The only positively charged residue in this binding site was an arginine, set among leucines and acidic side chains on a largely helical surface. The target was a DUF3572 domain-containing protein from Alphaproteobacteria, possibly one domain of it, and the binder was a nanobody. All structures and binding outcomes here were computed, with no measured affinities behind them.

Target: MNQELADITALQAVAYLLSDEKRISWLLGETGLSSDELRLSPDNPDILAGILDFLLAHEEILIDFCACNELDPNLLQQIRPFFPGAYQEFHTP

Starting nanobody: EVQLQASGGGFVQPGGSLRLSCAASGYISKNTVIGWFRQAPGKEREFVSAITWAFDAITYYADSVKGRFTISRDNSKNTVYLQMNSLRAEDTATYYCAPLTNIPRAYDYDDYDYWGQGTQVTVSS

Predicted complex (target, then binder):
Amino acid sequence: MNQELADITALQAVAYLLSDEKRISWLLGETGLSSDELRLSPDNPDILAGILDFLLAHEEILIDFCACNELDPNLLQQIRPFFPGAYQEFHTP
Amino acid sequence: EVQLQASGGGFVQPGGSLRLSCAASGYISKNTVIGWFRQAPGKEREFVSAITWAFDAITYYADSVKGRFTISRDNSKNTVYLQMNSLRAEDTATYYCAPLTNIPRAYDYDDYDYWGQGTQVTVSS
Repeated sequence: MNQELADITALQAVAYLLSDEKRISWLLGETGLSSDELRLSPDNPDILAGILDFLLAHEEILIDFCACNELDPNLLQQIRPFFPGAYQEFHTP
Repeated sequence: EVQLQASGGGFVQPGGSLRLSCAASGYISKNTVIGWFRQAPGKEREFVSAITWAFDAITYYADSVKGRFTISRDNSKNTVYLQMNSLRAEDTATYYCAPLTNIPRAYDYDDYDYWGQGTQVTVSS
């Protein structure tokens, strides 16, 4: 797994969410993101991270997303660290 | 099953421009993302750009082409375009278009059928 495959997979997640108005409404309502932020998400890794966290928190849509894109459901957990805020490294100030 | 055919390649001088076309035959679903990829001799295939097919087109570019290449689509013609400007020698490659679902993630499939035929872009020095 590398950054390019992670970016491509995140774009597929954006496309999946944008293809269905109910999925968009749920995402925006839970995350507080705006429609404009979704449209600009490829240029903002923090927004992509939030989109991935949304899918990872909701198993039913995660499974459907992966089925629609022929992806292993574990793939999203594997790509999440390529985006901001995955975890804090054990690093002392 | 959708099949995509890249075309529009050719010979161009450094700094020049070309427009590639990716014509689809068959149905394209709303959640489809269509990507451009390229492969130079002796190198691995690399991602170039992608565009979503749904009503709001969202575009994405590899850092190496950002600001020089523009991806677009015409849904009435089932076609995606790649406008390549400020071309450089390192852009010389065979360019392919494919839906992102065709890219293997879990296994090392380098099956030519997944990529279809490409179109050659040669930037002569």

Numbering ran sequentially along each chain, not by an antibody scheme. Every replacement was in the nanobody, and each mutant was built on and compared with the reference, the best design up to then.

The first mutant combined Thr59Ser in CDR2 with Leu100Gly in CDR3. Thr59 had grazed target Pro42, while Leu100 had rested on Ile8 and Gln12. Predicted binding was far worse, and the starting design remained the reference. No reliable complex emerged. Stripping the leucine from a hydrophobic helix face was the likelier cause, though it was not tested alone.

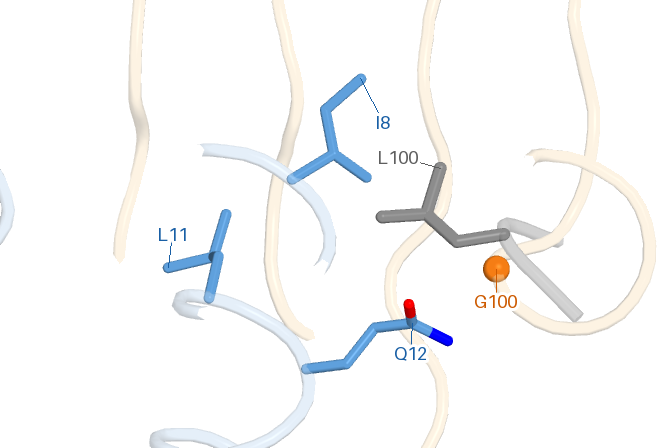
Leu100Gly near Ile8, Leu11 and Gln12, with the old side chain gray, the new one orange and target residues blue. Throughout, dashed lines are the polar contacts of just the one model drawn; the text counts only contacts that most of the models share.

Lys30Gly and Asn31Ile both altered CDR1. Lys30 had lain against target Ser19, and Asn31 had brushed Ala15, Tyr16, Ser19 and Cys68. The modelled interaction got weaker, and the pair was dropped. Ile31 packed against Tyr16 and Cys68, but Gly30 only skimmed the surface. Lost lysine packing or a floppier loop may have outweighed the gain.

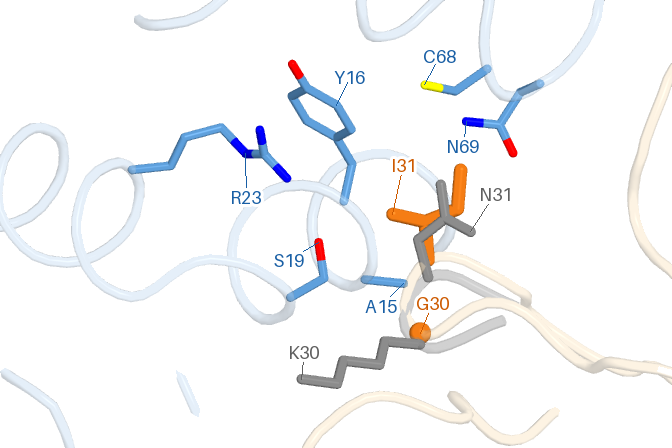
Lys30Gly and Asn31Ile near target Tyr16, Ser19 and Cys68.

In CDR3, Ile103Val and Pro104Ile replaced an isoleucine that scarcely reached target Leu5 and a proline with no lasting contact. This mutant was predicted to bind better and became the reference. Val103 met Ile8, and Ile104 settled among Leu5, Ile8, Thr9, Gln12 and Leu71, probably covering a mostly nonpolar patch that proline had left open. Nanobody Asn31 also gained a backbone hydrogen bond with Gln12, while Tyr60 lost its bond to Asp7.

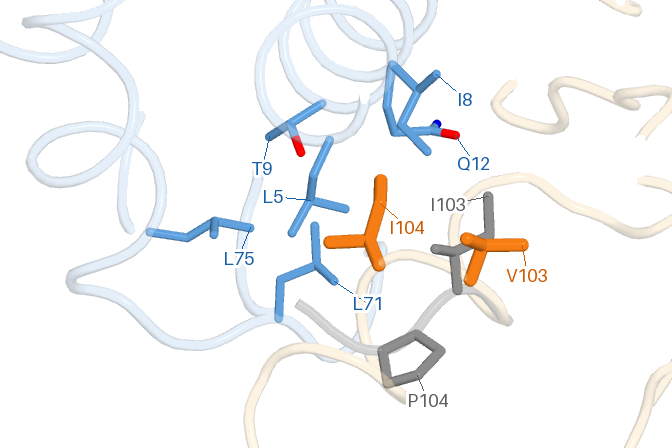
Ile103Val and Pro104Ile near target Leu5, Ile8 and Leu71, with the old binder laid onto the new pose.

Asp56Glu lengthened a CDR2 residue that formed a salt bridge with target Arg39, and Tyr109Arg changed a CDR3 residue lying clear of the target. Binding was predicted to worsen, so neither was kept. Glu56 preserved the bridge and Arg109 made no steady contact, leaving the decline unexplained.

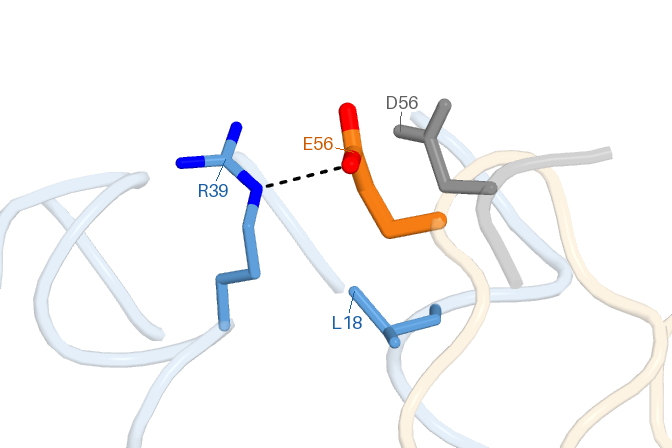
Asp56Glu near target Leu18 and Arg39.

Asp56Gly removed the acid that bridged to Arg39. It came with Tyr107Ala in CDR3, where the tyrosine had covered target Met1 and Leu5 and hydrogen-bonded to the Met1 backbone. Predicted binding was about the same, and the reference stayed. Gly56 lost contact and Ala107 only brushed Leu5. Either the old contacts were worth little, or new hydrogen bonds compensated, from nanobody Tyr60 to Asp7 and Arg105 to the Glu70 backbone.

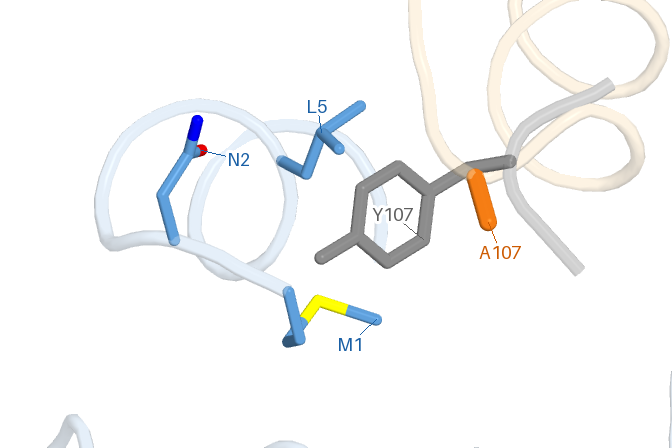
Tyr107Ala near target Met1, Asn2 and Leu5.

Ala50Arg and Thr52Asn changed small CDR2 residues that both lightly touched target Leu11, with Thr52 also near Ala15. The mutant was predicted to bind far worse and was discarded. It had no dependable pose. A long, charged arginine facing Leu11 would plausibly crowd the interface and bury a charge, although Asn52 may have contributed.

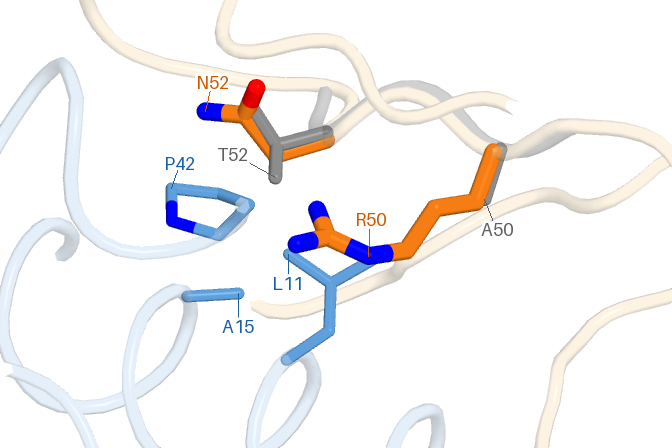
Ala50Arg and Thr52Asn near target Leu11 and Ala15, with the mutant laid onto the earlier design's pose.

Thr52Ser trimmed that lightly touching threonine, while Ile58Phe enlarged a CDR2 residue resting on target Leu18, Arg39 and Pro42. The modelled interaction got stronger, making this the new reference. Ser52 made no steady contact, but Phe58 kept the isoleucine's partners and added Leu11, Val14 and Ala15. The ring appeared to fill a hydrophobic pocket more completely, perhaps with room provided by the smaller serine.

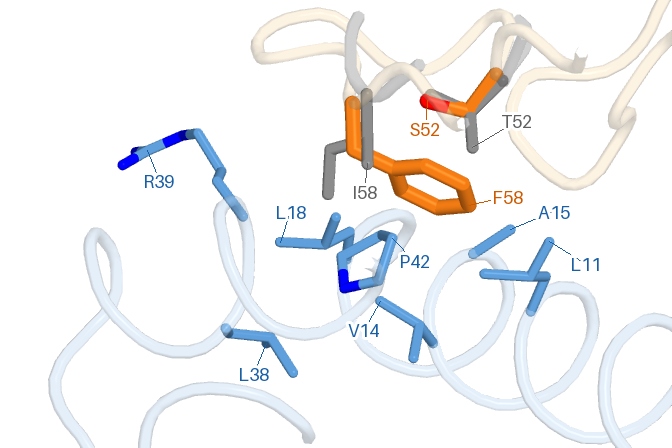
Ile58Phe and Thr52Ser near target Leu11, Val14, Ala15, Leu18, Arg39 and Pro42.

Val33Ile in CDR1 was paired with Ile104Phe in CDR3. Val33 had leaned on target Gln12, and Ile104 on Leu5, Ile8, Thr9 and Leu71. Predicted binding fell sharply, and both were rejected. Ile33 moved to Leu11 and Ala15, Phe104 exchanged Ile8 for Met1, and nanobody Asn31 lost its hydrogen bonds with Gln12 and Asn69. The added bulk may have pushed the loops out of register.

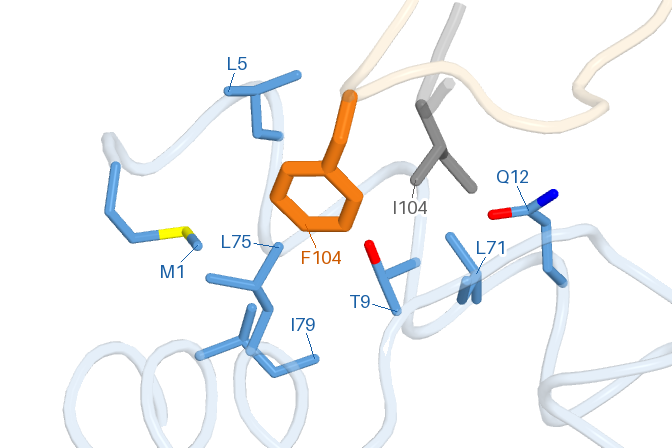
Ile104Phe near target Met1, Leu5, Thr9 and Leu71.

Ala57Gly altered a CDR2 residue just touching target Arg39. Arg105Asp reversed a CDR3 charge that had paired with Glu70, on a side chain that also hydrogen-bonded to the Asn69 backbone. This mutant was predicted to bind worse and was set aside. Gly57 stayed marginal, Asp105 lost contact, and nanobody Asn31 again lost its hydrogen bonds. An acid probably suited this acidic target loop poorly.

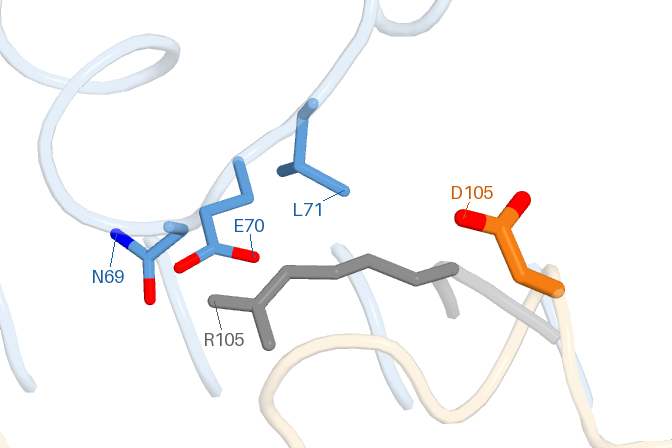
Arg105Asp near target Asn69, Glu70 and Leu71.

Next came Phe58Trp and Leu100Ile. Phe58 had filled the pocket between target Leu11 and Pro42, and Leu100 had covered Ile8 and Leu11. The modelled interaction got much weaker, and the reference stood. Trp58 held Val14, Arg39 and Pro42 but lost Leu11, Ala15 and Leu18, suggesting that the indole was too large to seat. Ile100 kept its partners and added Gln12, though its different branching could also have carried a cost.

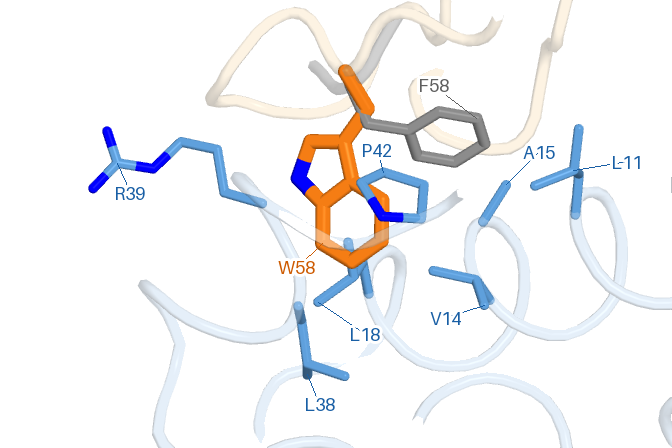
Phe58Trp near target Leu11, Val14, Leu18, Arg39 and Pro42.

Asp56Gly returned, now with Leu100Phe, altering the salt bridge to target Arg39 and the packing on Ile8 and Leu11. Worse binding was predicted, and the mutant was dropped. Gly56 made a backbone hydrogen bond with Arg39, and Phe100 kept the leucine's partners, but nanobody framework residue Phe47 lost Leu11. Since Gly56 had been tolerated in an earlier pairing, crowding by Phe100 seemed the likelier cause.

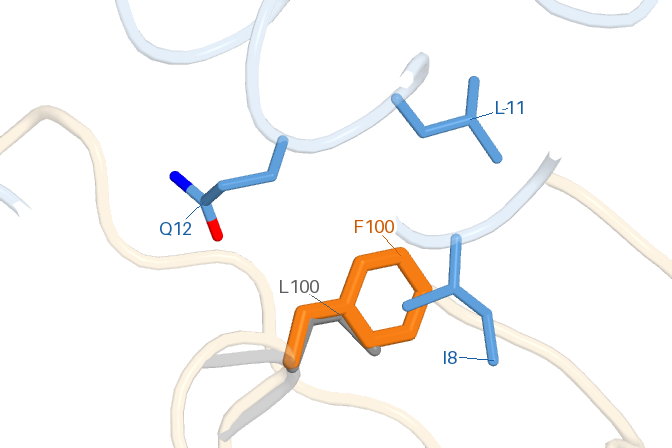
Leu100Phe near target Ile8, Leu11 and Gln12.

Ile104Met and Asp108Tyr both fell in CDR3. Ile104 had sat among target Leu5, Ile8, Thr9 and Leu71, while Asp108 had grazed Asp72. The modelled interaction weakened, so neither was retained. Tyr108 remained peripheral, and Met104 left the target's first helix, touching only Leu71 and Leu75. Nanobody Asn31 also lost its hydrogen bonds. Compact, branched isoleucine apparently fitted here better than a flexible chain.

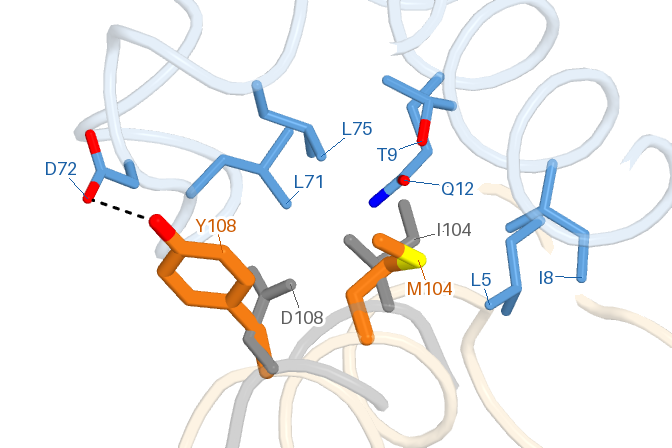
Ile104Met and Asp108Tyr near target Ile8, Leu71, Asp72 and Leu75.

Phe58Glu and Val103Asp put acids in place of the pocket phenylalanine and a CDR3 valine that brushed target Leu5 and Ile8. The mutant was predicted to bind much worse and was abandoned. No trustworthy pose was found. Both carboxylates would have faced nonpolar surfaces, where shedding water is costly, and nearby Arg39 evidently could not make up for that.

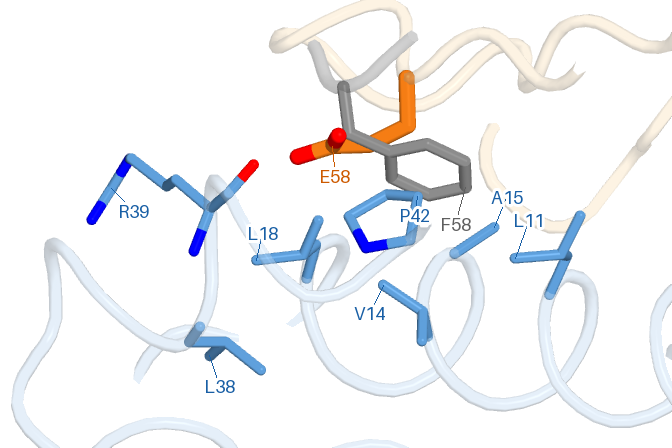
Phe58Glu near target Leu11, Val14, Leu18 and Arg39.

Asn31Phe was combined with Phe58Met. Asn31 had made a backbone hydrogen bond with target Gln12 and another hydrogen bond to Asn69, while Phe58 had occupied its pocket. The modelled interaction hardly changed, so the reference was kept. Phe31 retained the Gln12 bond and traded Asn69 for packing on Tyr16, Ser19 and Cys68. Met58 lost Ala15 and Leu18 but held the rest of the pocket, apparently a workable hydrophobic substitute.

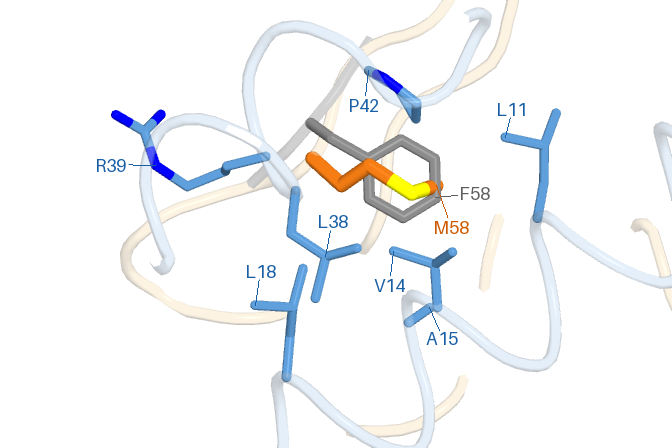
Phe58Met near target Leu11, Val14, Arg39 and Pro42.

Asn31Phe was then paired with Tyr107Leu, replacing the asparagine bonded to target Gln12 and Asn69 and the tyrosine lying over Met1 and Leu5. Predicted binding stayed level, and the reference did not change. Phe31 made the same trade as before, while Leu107 kept only Leu5. Together with the Ala107 mutant, this suggested that holding the target's N terminus mattered little.

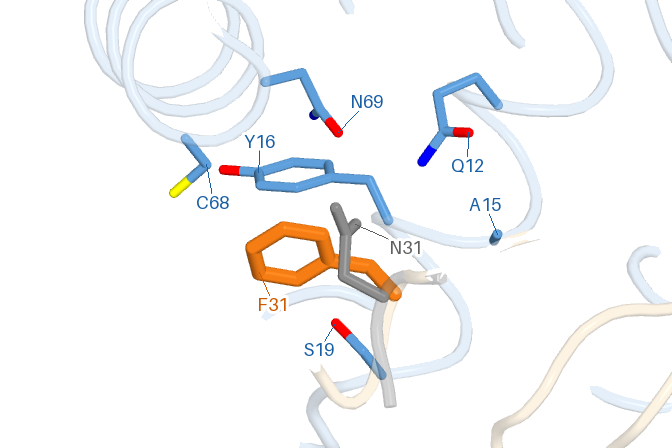
Asn31Phe near target Gln12, Tyr16, Ser19, Cys68 and Asn69.

Thr59Arg and Leu100Tyr enlarged residues that had, respectively, grazed target Pro42 and packed against Ile8 and Leu11. Far worse binding was predicted, and the pair was rejected. Arg59 found no partner. Tyr100 left Leu11, spread over Ile8, Thr9, Gln12 and Leu71, and hydrogen-bonded to Thr9. Nanobody Phe47 lost its backbone hydrogen bond with Glu4, so the ring may have won its contacts by disturbing the wider fit.

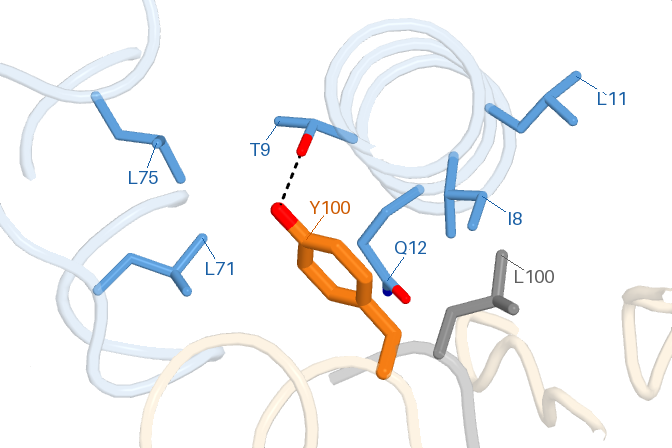
Leu100Tyr near target Ile8, Thr9, Gln12 and Leu71.

In CDR2, Ala54Leu replaced a residue just reaching target Leu18, and Asp56Glu again lengthened the partner of Arg39. The modelled interaction got weaker, and the reference remained. Leu54 only skimmed Leu18 and Ser19, Glu56 lost contact, and nanobody Phe58 slipped off Ala15. Both Glu56 mutants had declined, with or without the salt bridge, hinting that the longer acid sat awkwardly in this loop.

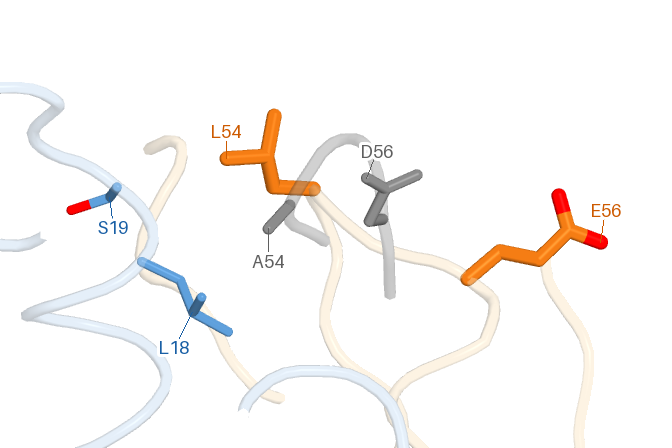
Asp56Glu and Ala54Leu near target Leu18 and Ser19, with the old binder laid onto the new pose.

Asp56Asn neutralized the acid paired with target Arg39, and Phe58Ala removed the ring from the neighbouring pocket. This mutant was predicted to bind far worse and was not kept. Each new residue merely brushed Leu18. The emptied pocket probably mattered most, since losing the salt bridge had been tolerated before.

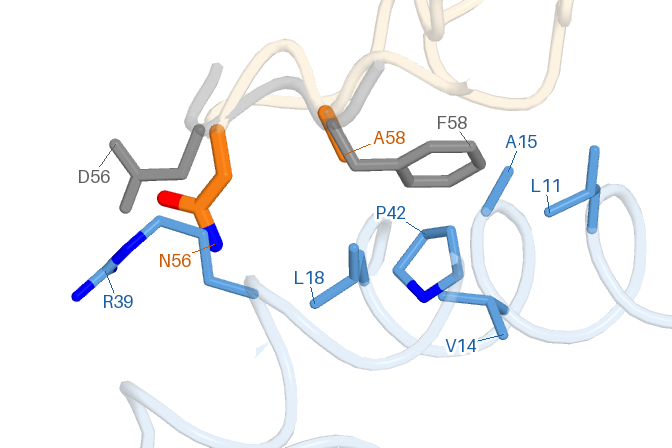
Phe58Ala and Asp56Asn near target Leu11, Leu18, Arg39 and Pro42.

Phe55Ile and Asp56Leu changed adjacent CDR2 residues. Phe55 had made no steady contact, while Asp56 had rested on target Arg39 and formed the salt bridge. The modelled interaction got stronger, and this mutant became the reference. Ile55 packed against Ser19, Asp20 and Ile24, and Leu56 against Leu18, Ile24, Ser35 and Arg39. Both formed main-chain hydrogen bonds with the Leu18 backbone. Burying aliphatic side chains probably drew the loop close enough for these bonds and outweighed the lost charge pair, though their separate shares were unknown.

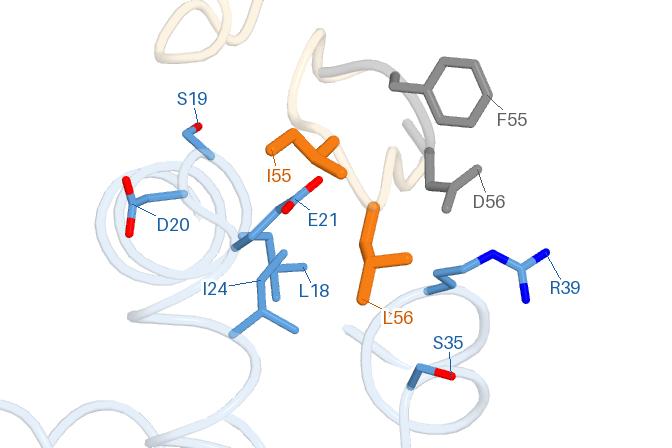
Phe55Ile and Asp56Leu near target Leu18, Ser19, Ile24, Ser35 and Arg39.

That mutant was the best overall, with a confidently modelled interface, and was predicted to bind far better than the start. It carried Thr52Ser, Phe55Ile, Asp56Leu, Ile58Phe, Ile103Val and Pro104Ile.

Final nanobody: EVQLQASGGGFVQPGGSLRLSCAASGYISKNTVIGWFRQAPGKEREFVSAISWAILAFTYYADSVKGRFTISRDNSKNTVYLQMNSLRAEDTATYYCAPLTNVIRAYDYDDYDYWGQGTQVTVSS

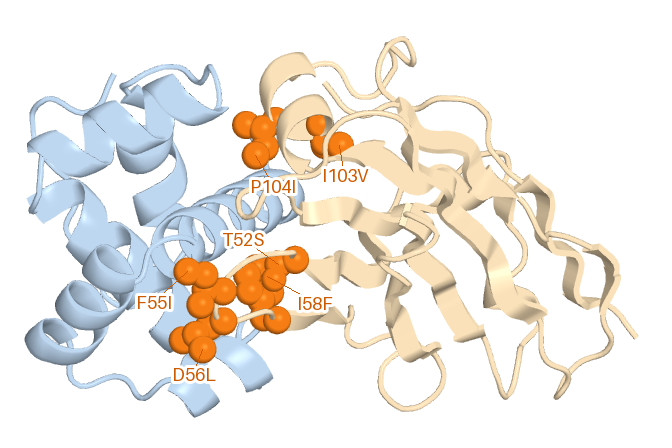
The final complex, with the target pale blue, the binder pale orange and side chains that differ from the start as orange spheres.

For this target, the predictions favored well-fitted hydrophobic side chains. They favored phenylalanine at nanobody position 58, in the pocket of target Leu11, Val14, Ala15, Leu18, Arg39 and Pro42, with methionine apparently tolerated. Aliphatic residues at 55 and 56 suited the surface around Leu18 and Ile24, where the target's arginine needed no acidic partner. Along the target's first helix, they favored leucine at 100 and isoleucine at 104, alongside the untested framework Phe47. Arginine at 105 suited the acidic Glu70 loop, while positions 31 and 107 allowed some variety.

Because replacements came in pairs, the warnings were inferences. The predictions disfavored shrinking 58 or 100 to a tiny residue, tryptophan at 58, aromatic rings at 100 or 104, and methionine at 104. They also went against glutamate at 56, an acid at 105, and charges facing nonpolar surface at 50, 58 or 103.